Engineer: The target is the BEACH-type PH domain of mouse WD repeat and FYVE domain-containing protein 3: EEGEKIQHMYRCARVQGLDTSEGLLLFGKEHFYVIDGFTMTATREIRDIETLPPNMHEPIIPRGARQGPSQLKRTCSIFAYEDIKEVHKRRYLLQPIAVEVFSGDGRNYLLAFQKGIRNKVYQRFL

The starting design is a 75-residue minibinder: SLSEEEMDLVNRLLIRLIRMMASGKPVSPSTIDRYLSAMNKIIRGEGNGIFVFEDGSSATAEELLAEEDDYYSSQ

A model of the two together, with the target as the first chain:
Amino acid sequence: EEGEKIQHMYRCARVQGLDTSEGLLLFGKEHFYVIDGFTMTATREIRDIETLPPNMHEPIIPRGARQGPSQLKRTCSIFAYEDIKEVHKRRYLLQPIAVEVFSGDGRNYLLAFQKGIRNKVYQRFL
Amino acid sequence: SLSEEEMDLVNRLLIRLIRMMASGKPVSPSTIDRYLSAMNKIIRGEGNGIFVFEDGSSATAEELLAEEDDYYSSQ
């Protein structure tokens, strides 16, 4: 089958102001995808965060006062690599764990990653 | 480790789920659960035969992929 193939997948937290959304960053052949509301286990299973017991999911960014289970959203954003204008390494909460991605259509995403993963993700975008 | 065919099947299920969610139309929780359950059972090495889901339905991975694509076809 000639089609999109997911080549790499990373847990991420999408940061929007004071809120964060746990999800997955997926690298395909010509597109990458940010899907919120899902996580990946140590055994590489993809799970719906809403169906996991709270003690079985350790978020990348601990929840703040405004972030409860009722604020979990299942959103999916699709980006063509050719539309990406800038990718920057960023600090989030003073840690070198984030990447900021700017799209030519005006969208930008700040994504935080597990410790030690951010640089590898940055290289995937280059 | 997964065979090439199993990796391809997991990839196809995952892409289909992503496209449904990105379509702008609602995707039922049971549809999400069926796709995730099938993918995860394949990933765990439990084979890719007939899957039985929490809602009592059953399907192979190919049958899931062959279901009507009404959410995509409504552009």

Where do they meet?

Analyst: Two binder helices cover a hydrophobic patch that includes target I6, L26, Y33, F38, I46, C76 and I78. Helix 1 supplies L14, I15, I18, M21 and A22, and helix 2 supplies I32 and L36. Binder N11 and N40 hydrogen-bond to the target backbone, while binder R44 pairs with target E45. All structures and binding effects here are model predictions, and experiments might disagree.

Engineer: What does I15->L do in helix 1?

Analyst: It is predicted to be neutral, so I15 stays. Both isomers rest against target E4 and I6, which suggests that either shape fits.

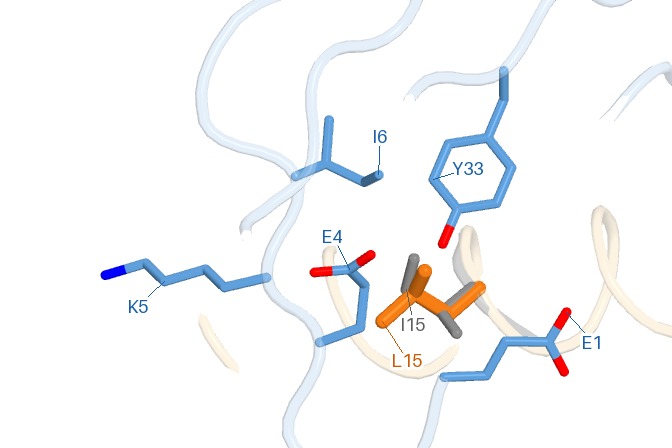
I15->L is shown near target E4 and I6, with the old side chain gray, the new one orange and target residues blue. In every panel, a dashed line is a polar contact in that particular model; the discussion ignores those that don't recur across predictions.

Engineer: And I15->V with G49->P and S74->N?

Analyst: Predicted binding is weaker. The smaller valine still reaches target E4 and I6, and the two loop positions make no lasting target contact before or after. The contacts don't reveal which substitution is responsible.

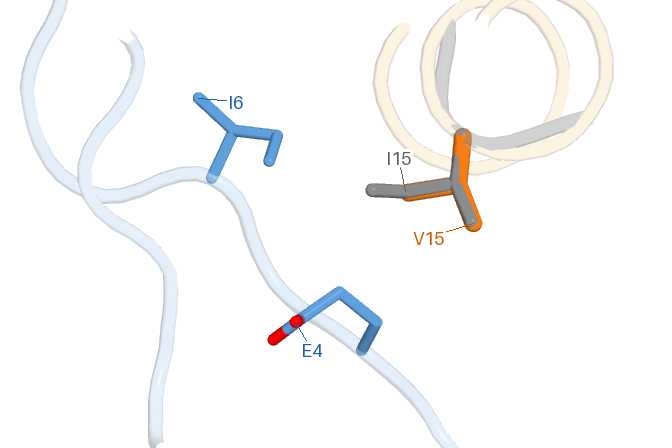
I15->V appears beside target E4 and I6.

Engineer: What about P29->D in helix 2?

Analyst: That is predicted to be beneficial and enters the working design. Proline has no stable partner, whereas aspartate forms a salt bridge with target R74. Charge pairing may help, though removing proline could also alter the helix.

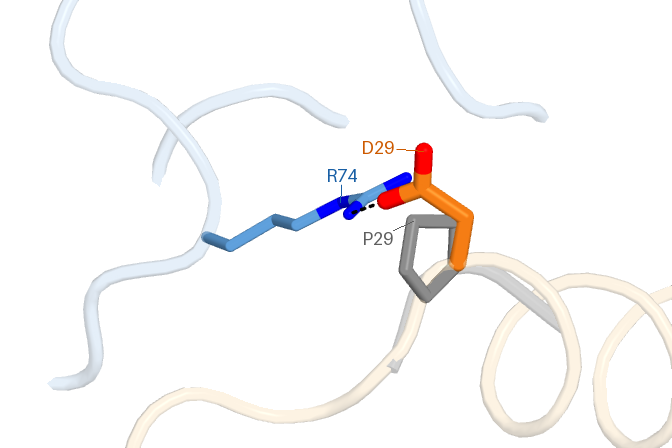
P29->D is drawn with target R74.

Engineer: How does V27->Y fare, in the loop between the helices?

Analyst: Predicted binding is probably weaker, so V27 remains. Valine grazes target R74, while tyrosine hydrogen-bonds to its backbone. Binder I18 loses target I6 and binder I32 loses target F38, which may outweigh the polar gains.

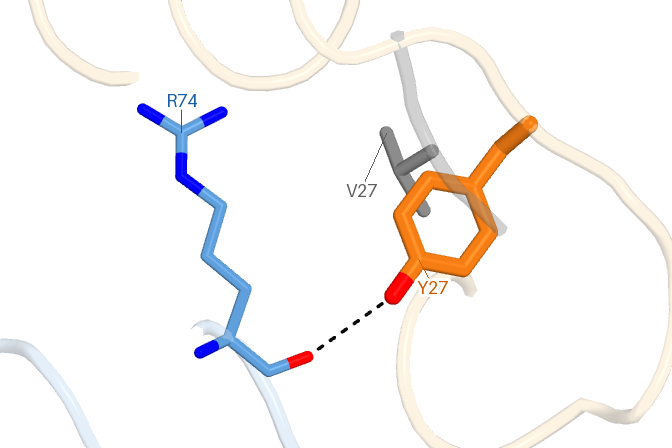
V27->Y appears next to target R74.

Engineer: Suppose helix 1 takes I15->R, M21->F and A22->V.

Analyst: The set is predicted to be strongly deleterious. The original residues touch target I6, F38 and I78, respectively, among others, but the variant has no reliable placement. Added charge or bulk could be responsible.

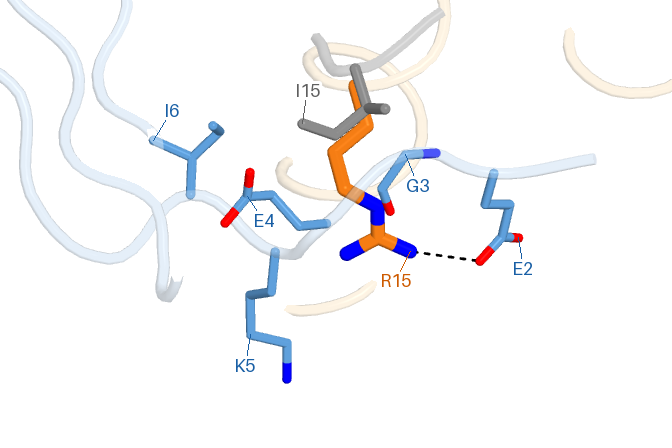
I15->R is shown with target E2, E4 and I6.

Engineer: What happens with I18->L?

Analyst: Predicted binding is slightly stronger, and L18 is kept. Isoleucine contacts target I6 and Y33, while leucine meets L26, Y33, I35 and C76. Branching farther from the backbone may let it settle better into this hydrophobic patch.

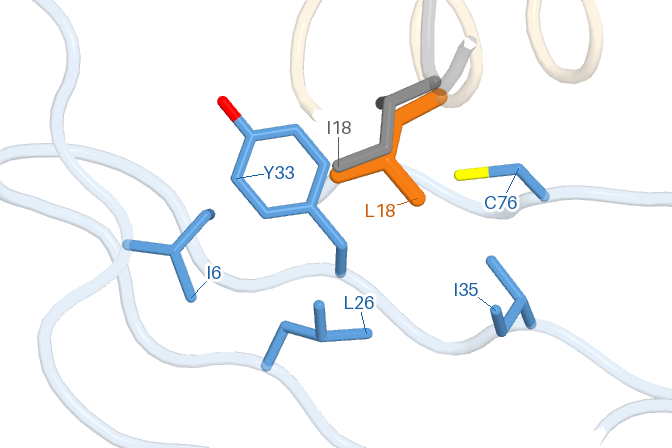
I18->L sits among target I6, L26, Y33, I35 and C76.

Engineer: And N11->K, earlier in that helix?

Analyst: It is predicted to be highly deleterious. Asparagine hydrogen-bonds to the backbone of target E4 and I6, and with lysine no dependable complex emerges. A short amide can both donate and accept hydrogen bonds, an arrangement lysine presumably cannot replace.

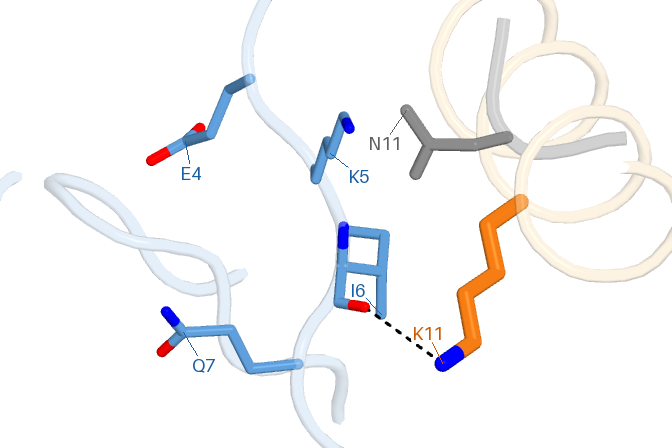
N11->K is drawn beside target E4, K5, I6 and Q7.

Engineer: What does L18->F give?

Analyst: Predicted binding is about the same, so leucine stays. The ring keeps target I35 and C76 and trades L26 and Y33 for F38. Binder R19 gains polar contacts while binder L14 loses target I6 and I46, so the changes may cancel.

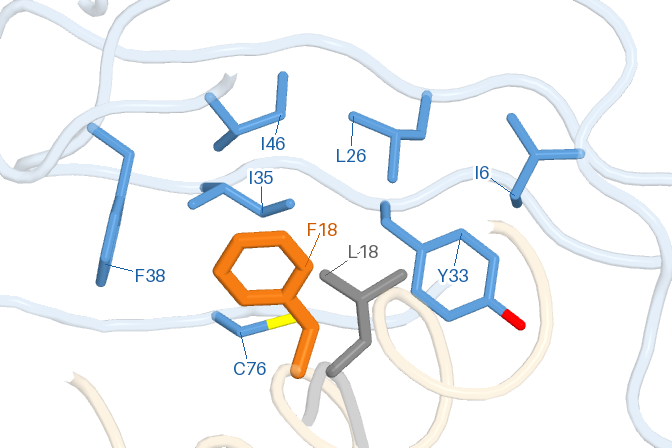
L18->F appears among target L26, Y33, I35, F38 and C76.

Engineer: How about N11->R, I32->W and D69->H?

Analyst: Predicted binding is far weaker, and the binder's position becomes uncertain. The trial replaces both the backbone-binding asparagine and an isoleucine lying against target F38 and R74; loop residue D69 has no regular partner. The lysine result makes position 11 a plausible cause, though it isn't isolated here.

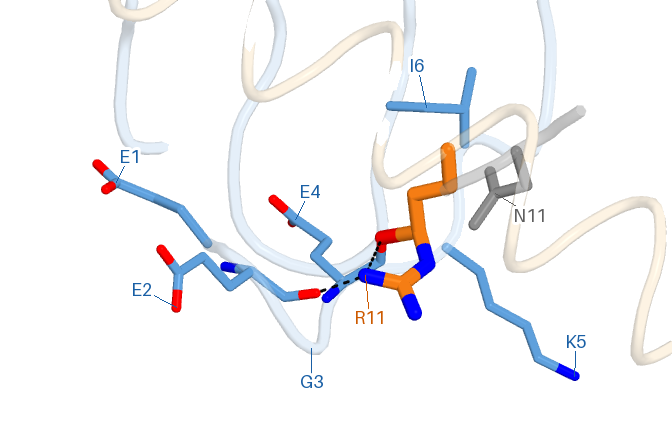
N11->R is shown along target E1 through I6.

Engineer: What about A22->M alone?

Analyst: It is predicted to be strongly deleterious. Alanine, late in helix 1, fits against target C76 and I78. Methionine keeps both and adds target Y33, but binder L14, R19 and I43 each lose a contact. The longer side chain may shift the helices out of place.

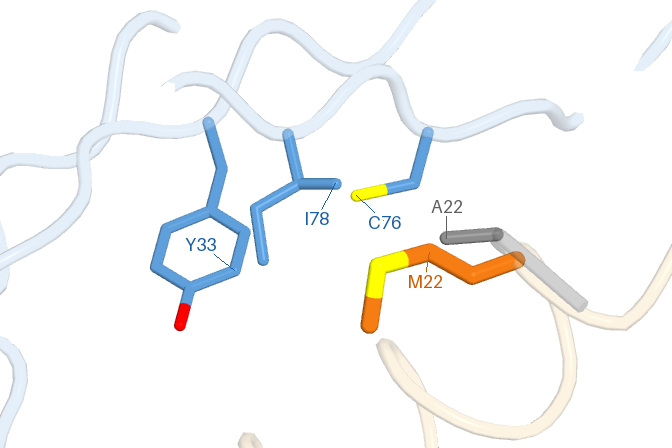
A22->M is drawn with target Y33, C76 and I78.

Engineer: And D33->H, E68->R and S74->N together?

Analyst: They are predicted to be slightly beneficial, and all three join the working design. Binder D33 in helix 2 has no steady partner, whereas histidine hydrogen-bonds to target D48 and leans on D48 and T51. Histidine may suit that acidic neighbor, but the loop substitutions, though without lasting contacts, could contribute.

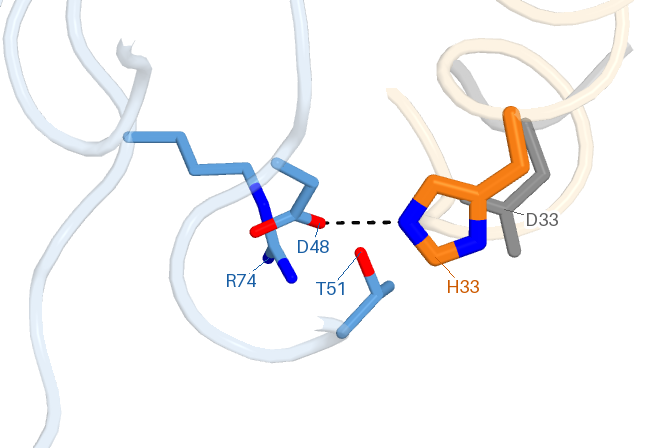
D33->H appears near target D48, T51 and R74.

Engineer: What comes of V10->Y in helix 1?

Analyst: The prediction is neutral, and V10 remains. Valine makes no consistent contact, and tyrosine only brushes target M9, R44 and I46, while binder L14 loses I46. The ring seems to add little useful packing.

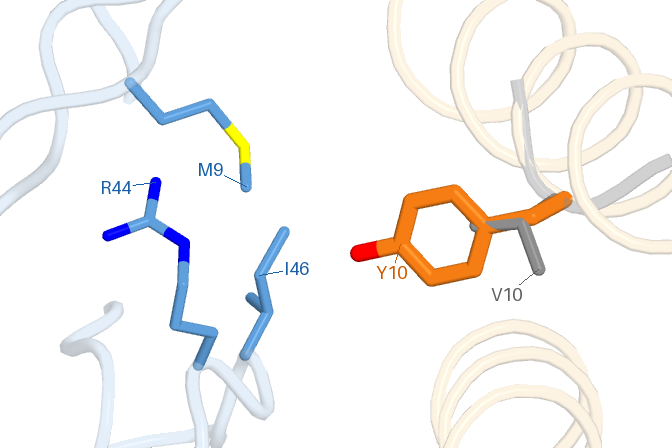
V10->Y is shown with target M9, R44 and I46.

Engineer: What about L18->V, D29->E and N40->F?

Analyst: Predicted binding is much weaker, with no trustworthy bound arrangement. The substitutions shorten a central hydrophobic residue, lengthen the partner of target R74 and remove the amide that bonds to the backbone of target I46. Their effects can't be separated.

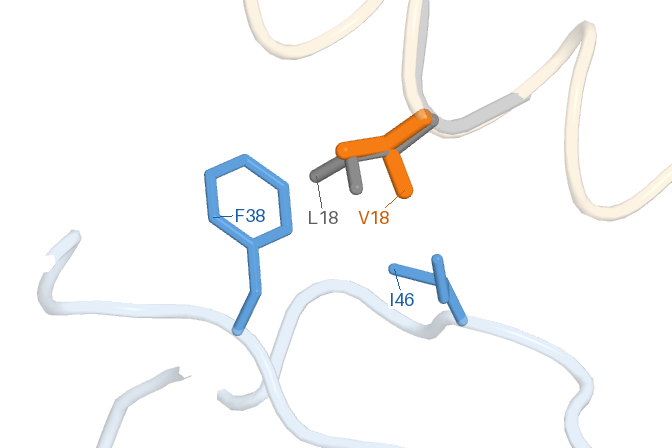
L18->V appears with target F38 and I46, the old binder overlaid on the new pose.

Engineer: And M21->G, D29->W and L36->M?

Analyst: These are predicted to be severely deleterious, leaving the docking unresolved. In the working design, M21 and L36 both cover target F38, and D29 pairs with target R74. Glycine may cost packing and helix stability, but the other substitutions could matter too.

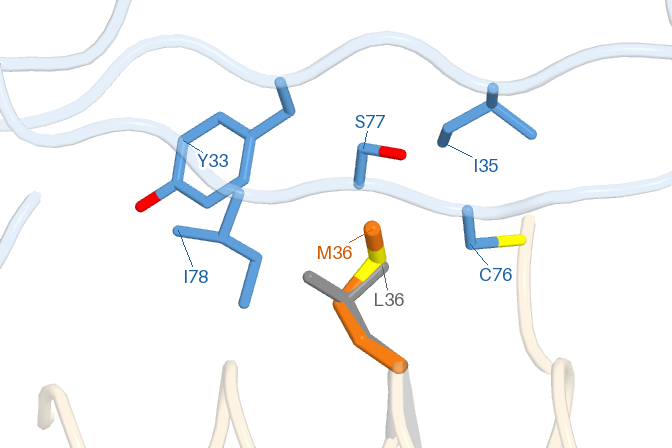
L36->M is drawn with target Y33, I35, C76 and I78, the old binder superimposed on the new pose.

Engineer: How do L18->Y, M21->I and H33->Y fare?

Analyst: Predicted binding is far weaker, and the new contacts can't be trusted. Binder L18 and M21 normally meet around target C76, and H33 bonds to target D48. Burying a hydroxyl at position 18 is one possible cost among several.

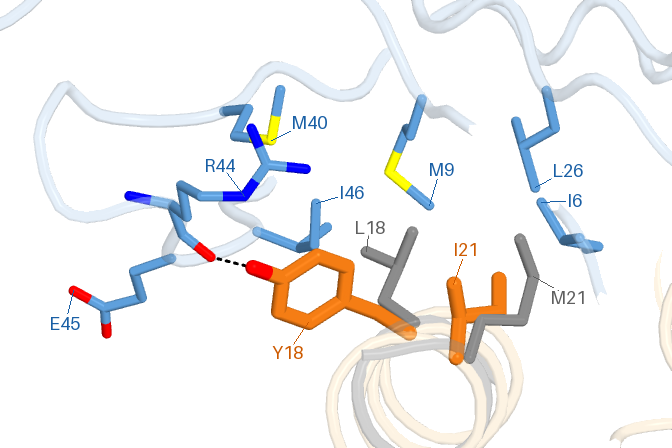
L18->Y and M21->I appear with target I6, L26 and I46, the old binder laid over the new pose.

Engineer: What of N11->V, M21->F and H33->S?

Analyst: The combination is predicted to be highly deleterious and yields no convincing complex. Valine's side chain cannot reproduce the hydrogen bonds to target E4 and I6. That fits the other N11 variants, although the residues facing target F38 and D48 also change.

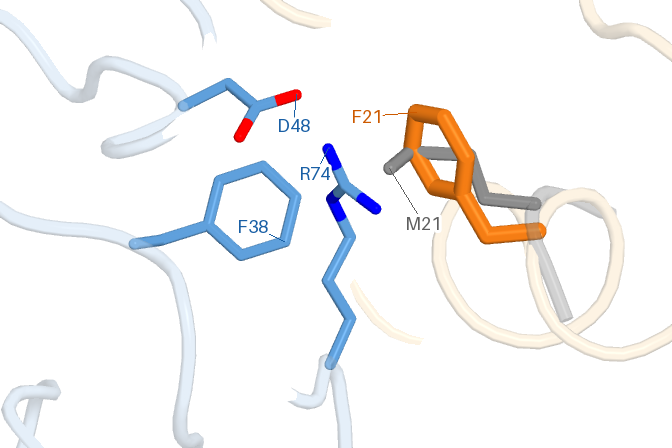
M21->F is shown with target F38, D48 and R74, the old binder overlaid on the new pose.

Engineer: What does L14->Y do in helix 1?

Analyst: Predicted binding is weaker, so L14 stays. Tyrosine retains target I6 and I46 but exchanges L26 for M9, and binder L18 loses target I6 and I35. The larger ring may disturb its neighbor's fit.

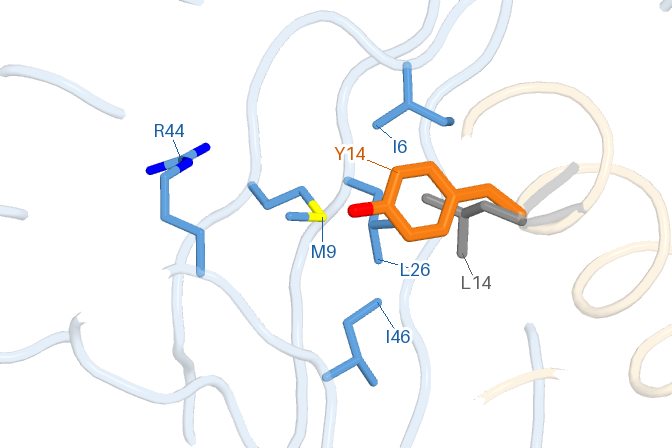
L14->Y sits among target I6, M9, L26 and I46.

Engineer: And P26->R with the reversions D29->P and H33->D?

Analyst: Together they are predicted to be neutral, leaving the working design unchanged. The salt bridge to target R74 and the hydrogen bond to target D48 vanish, and loop position 26 has no stable contact either way. Binder R19 gains target E1, which may compensate, or the lost links may simply be dispensable.

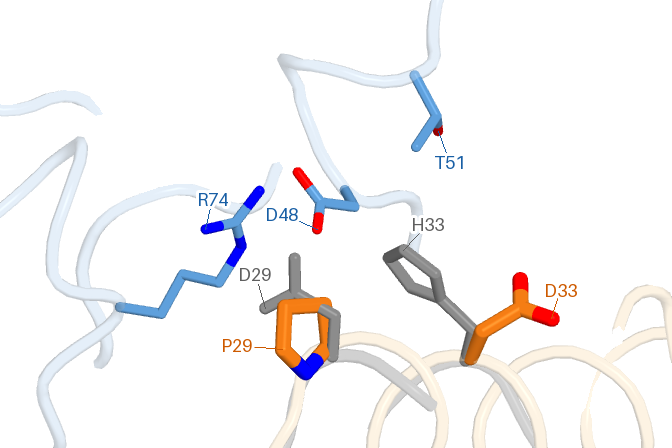
H33->D and D29->P are drawn with target D48, T51 and R74.

Engineer: What about Y35->F in helix 2?

Analyst: Predicted binding is slightly stronger, and F35 is kept. The substitution removes a hydroxyl, but neither ring steadily touches the target, so the contacts don't explain the gain.

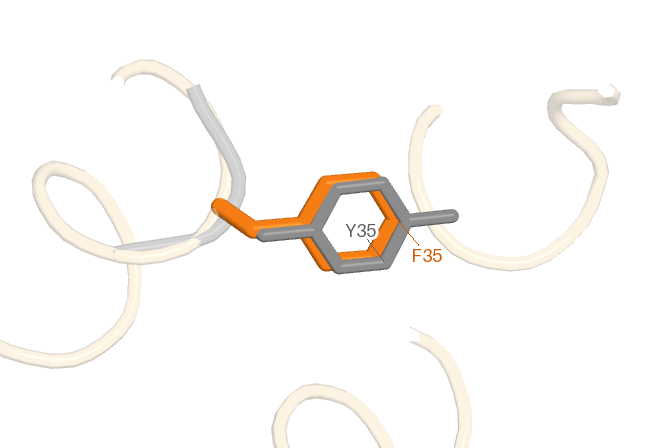
Y35->F is shown with no target residue close enough to draw.

Engineer: Which design is best overall?

Analyst: It carries I18->L, P29->D, D33->H, Y35->F, E68->R and S74->N, and its predicted binding is far stronger than the starting design's: SLSEEEMDLVNRLLIRLLRMMASGKPVSDSTIHRFLSAMNKIIRGEGNGIFVFEDGSSATAEELLAERDDYYSNQ

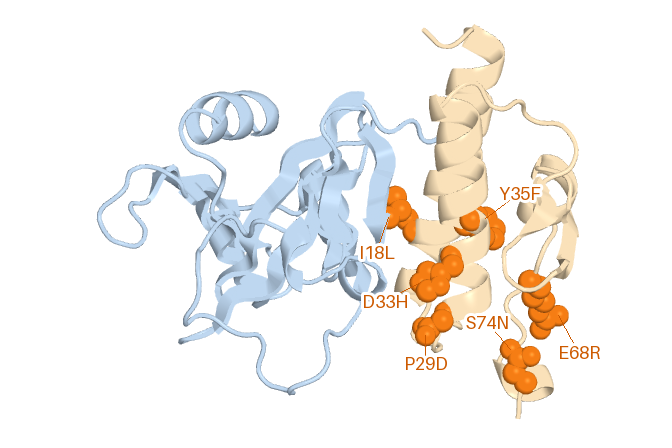
The final complex shows the target pale blue, the binder pale orange and the side chains that differ from the start as orange spheres.

Engineer: So what does this target want from a binder?

Analyst: The predictions favor a closely fitted hydrophobic face flanked by amides that bind the target backbone. On the binder, that means asparagine at 11, leucine at 14, isoleucine or leucine at 15, leucine or phenylalanine at 18, and a small alanine at 22. Binder M21, I32 and L36 cover target F38, while N40 bonds to target I46 and binder R44 pairs with target E45, though none of these is varied alone. Aspartate at 29 and histidine at 33 suit target R74 and D48 but appear replaceable. The predictions argue against lysine at 11, and probably other losses of that amide, and against bulk such as tyrosine at 14 or methionine at 22, even when it brings new contacts.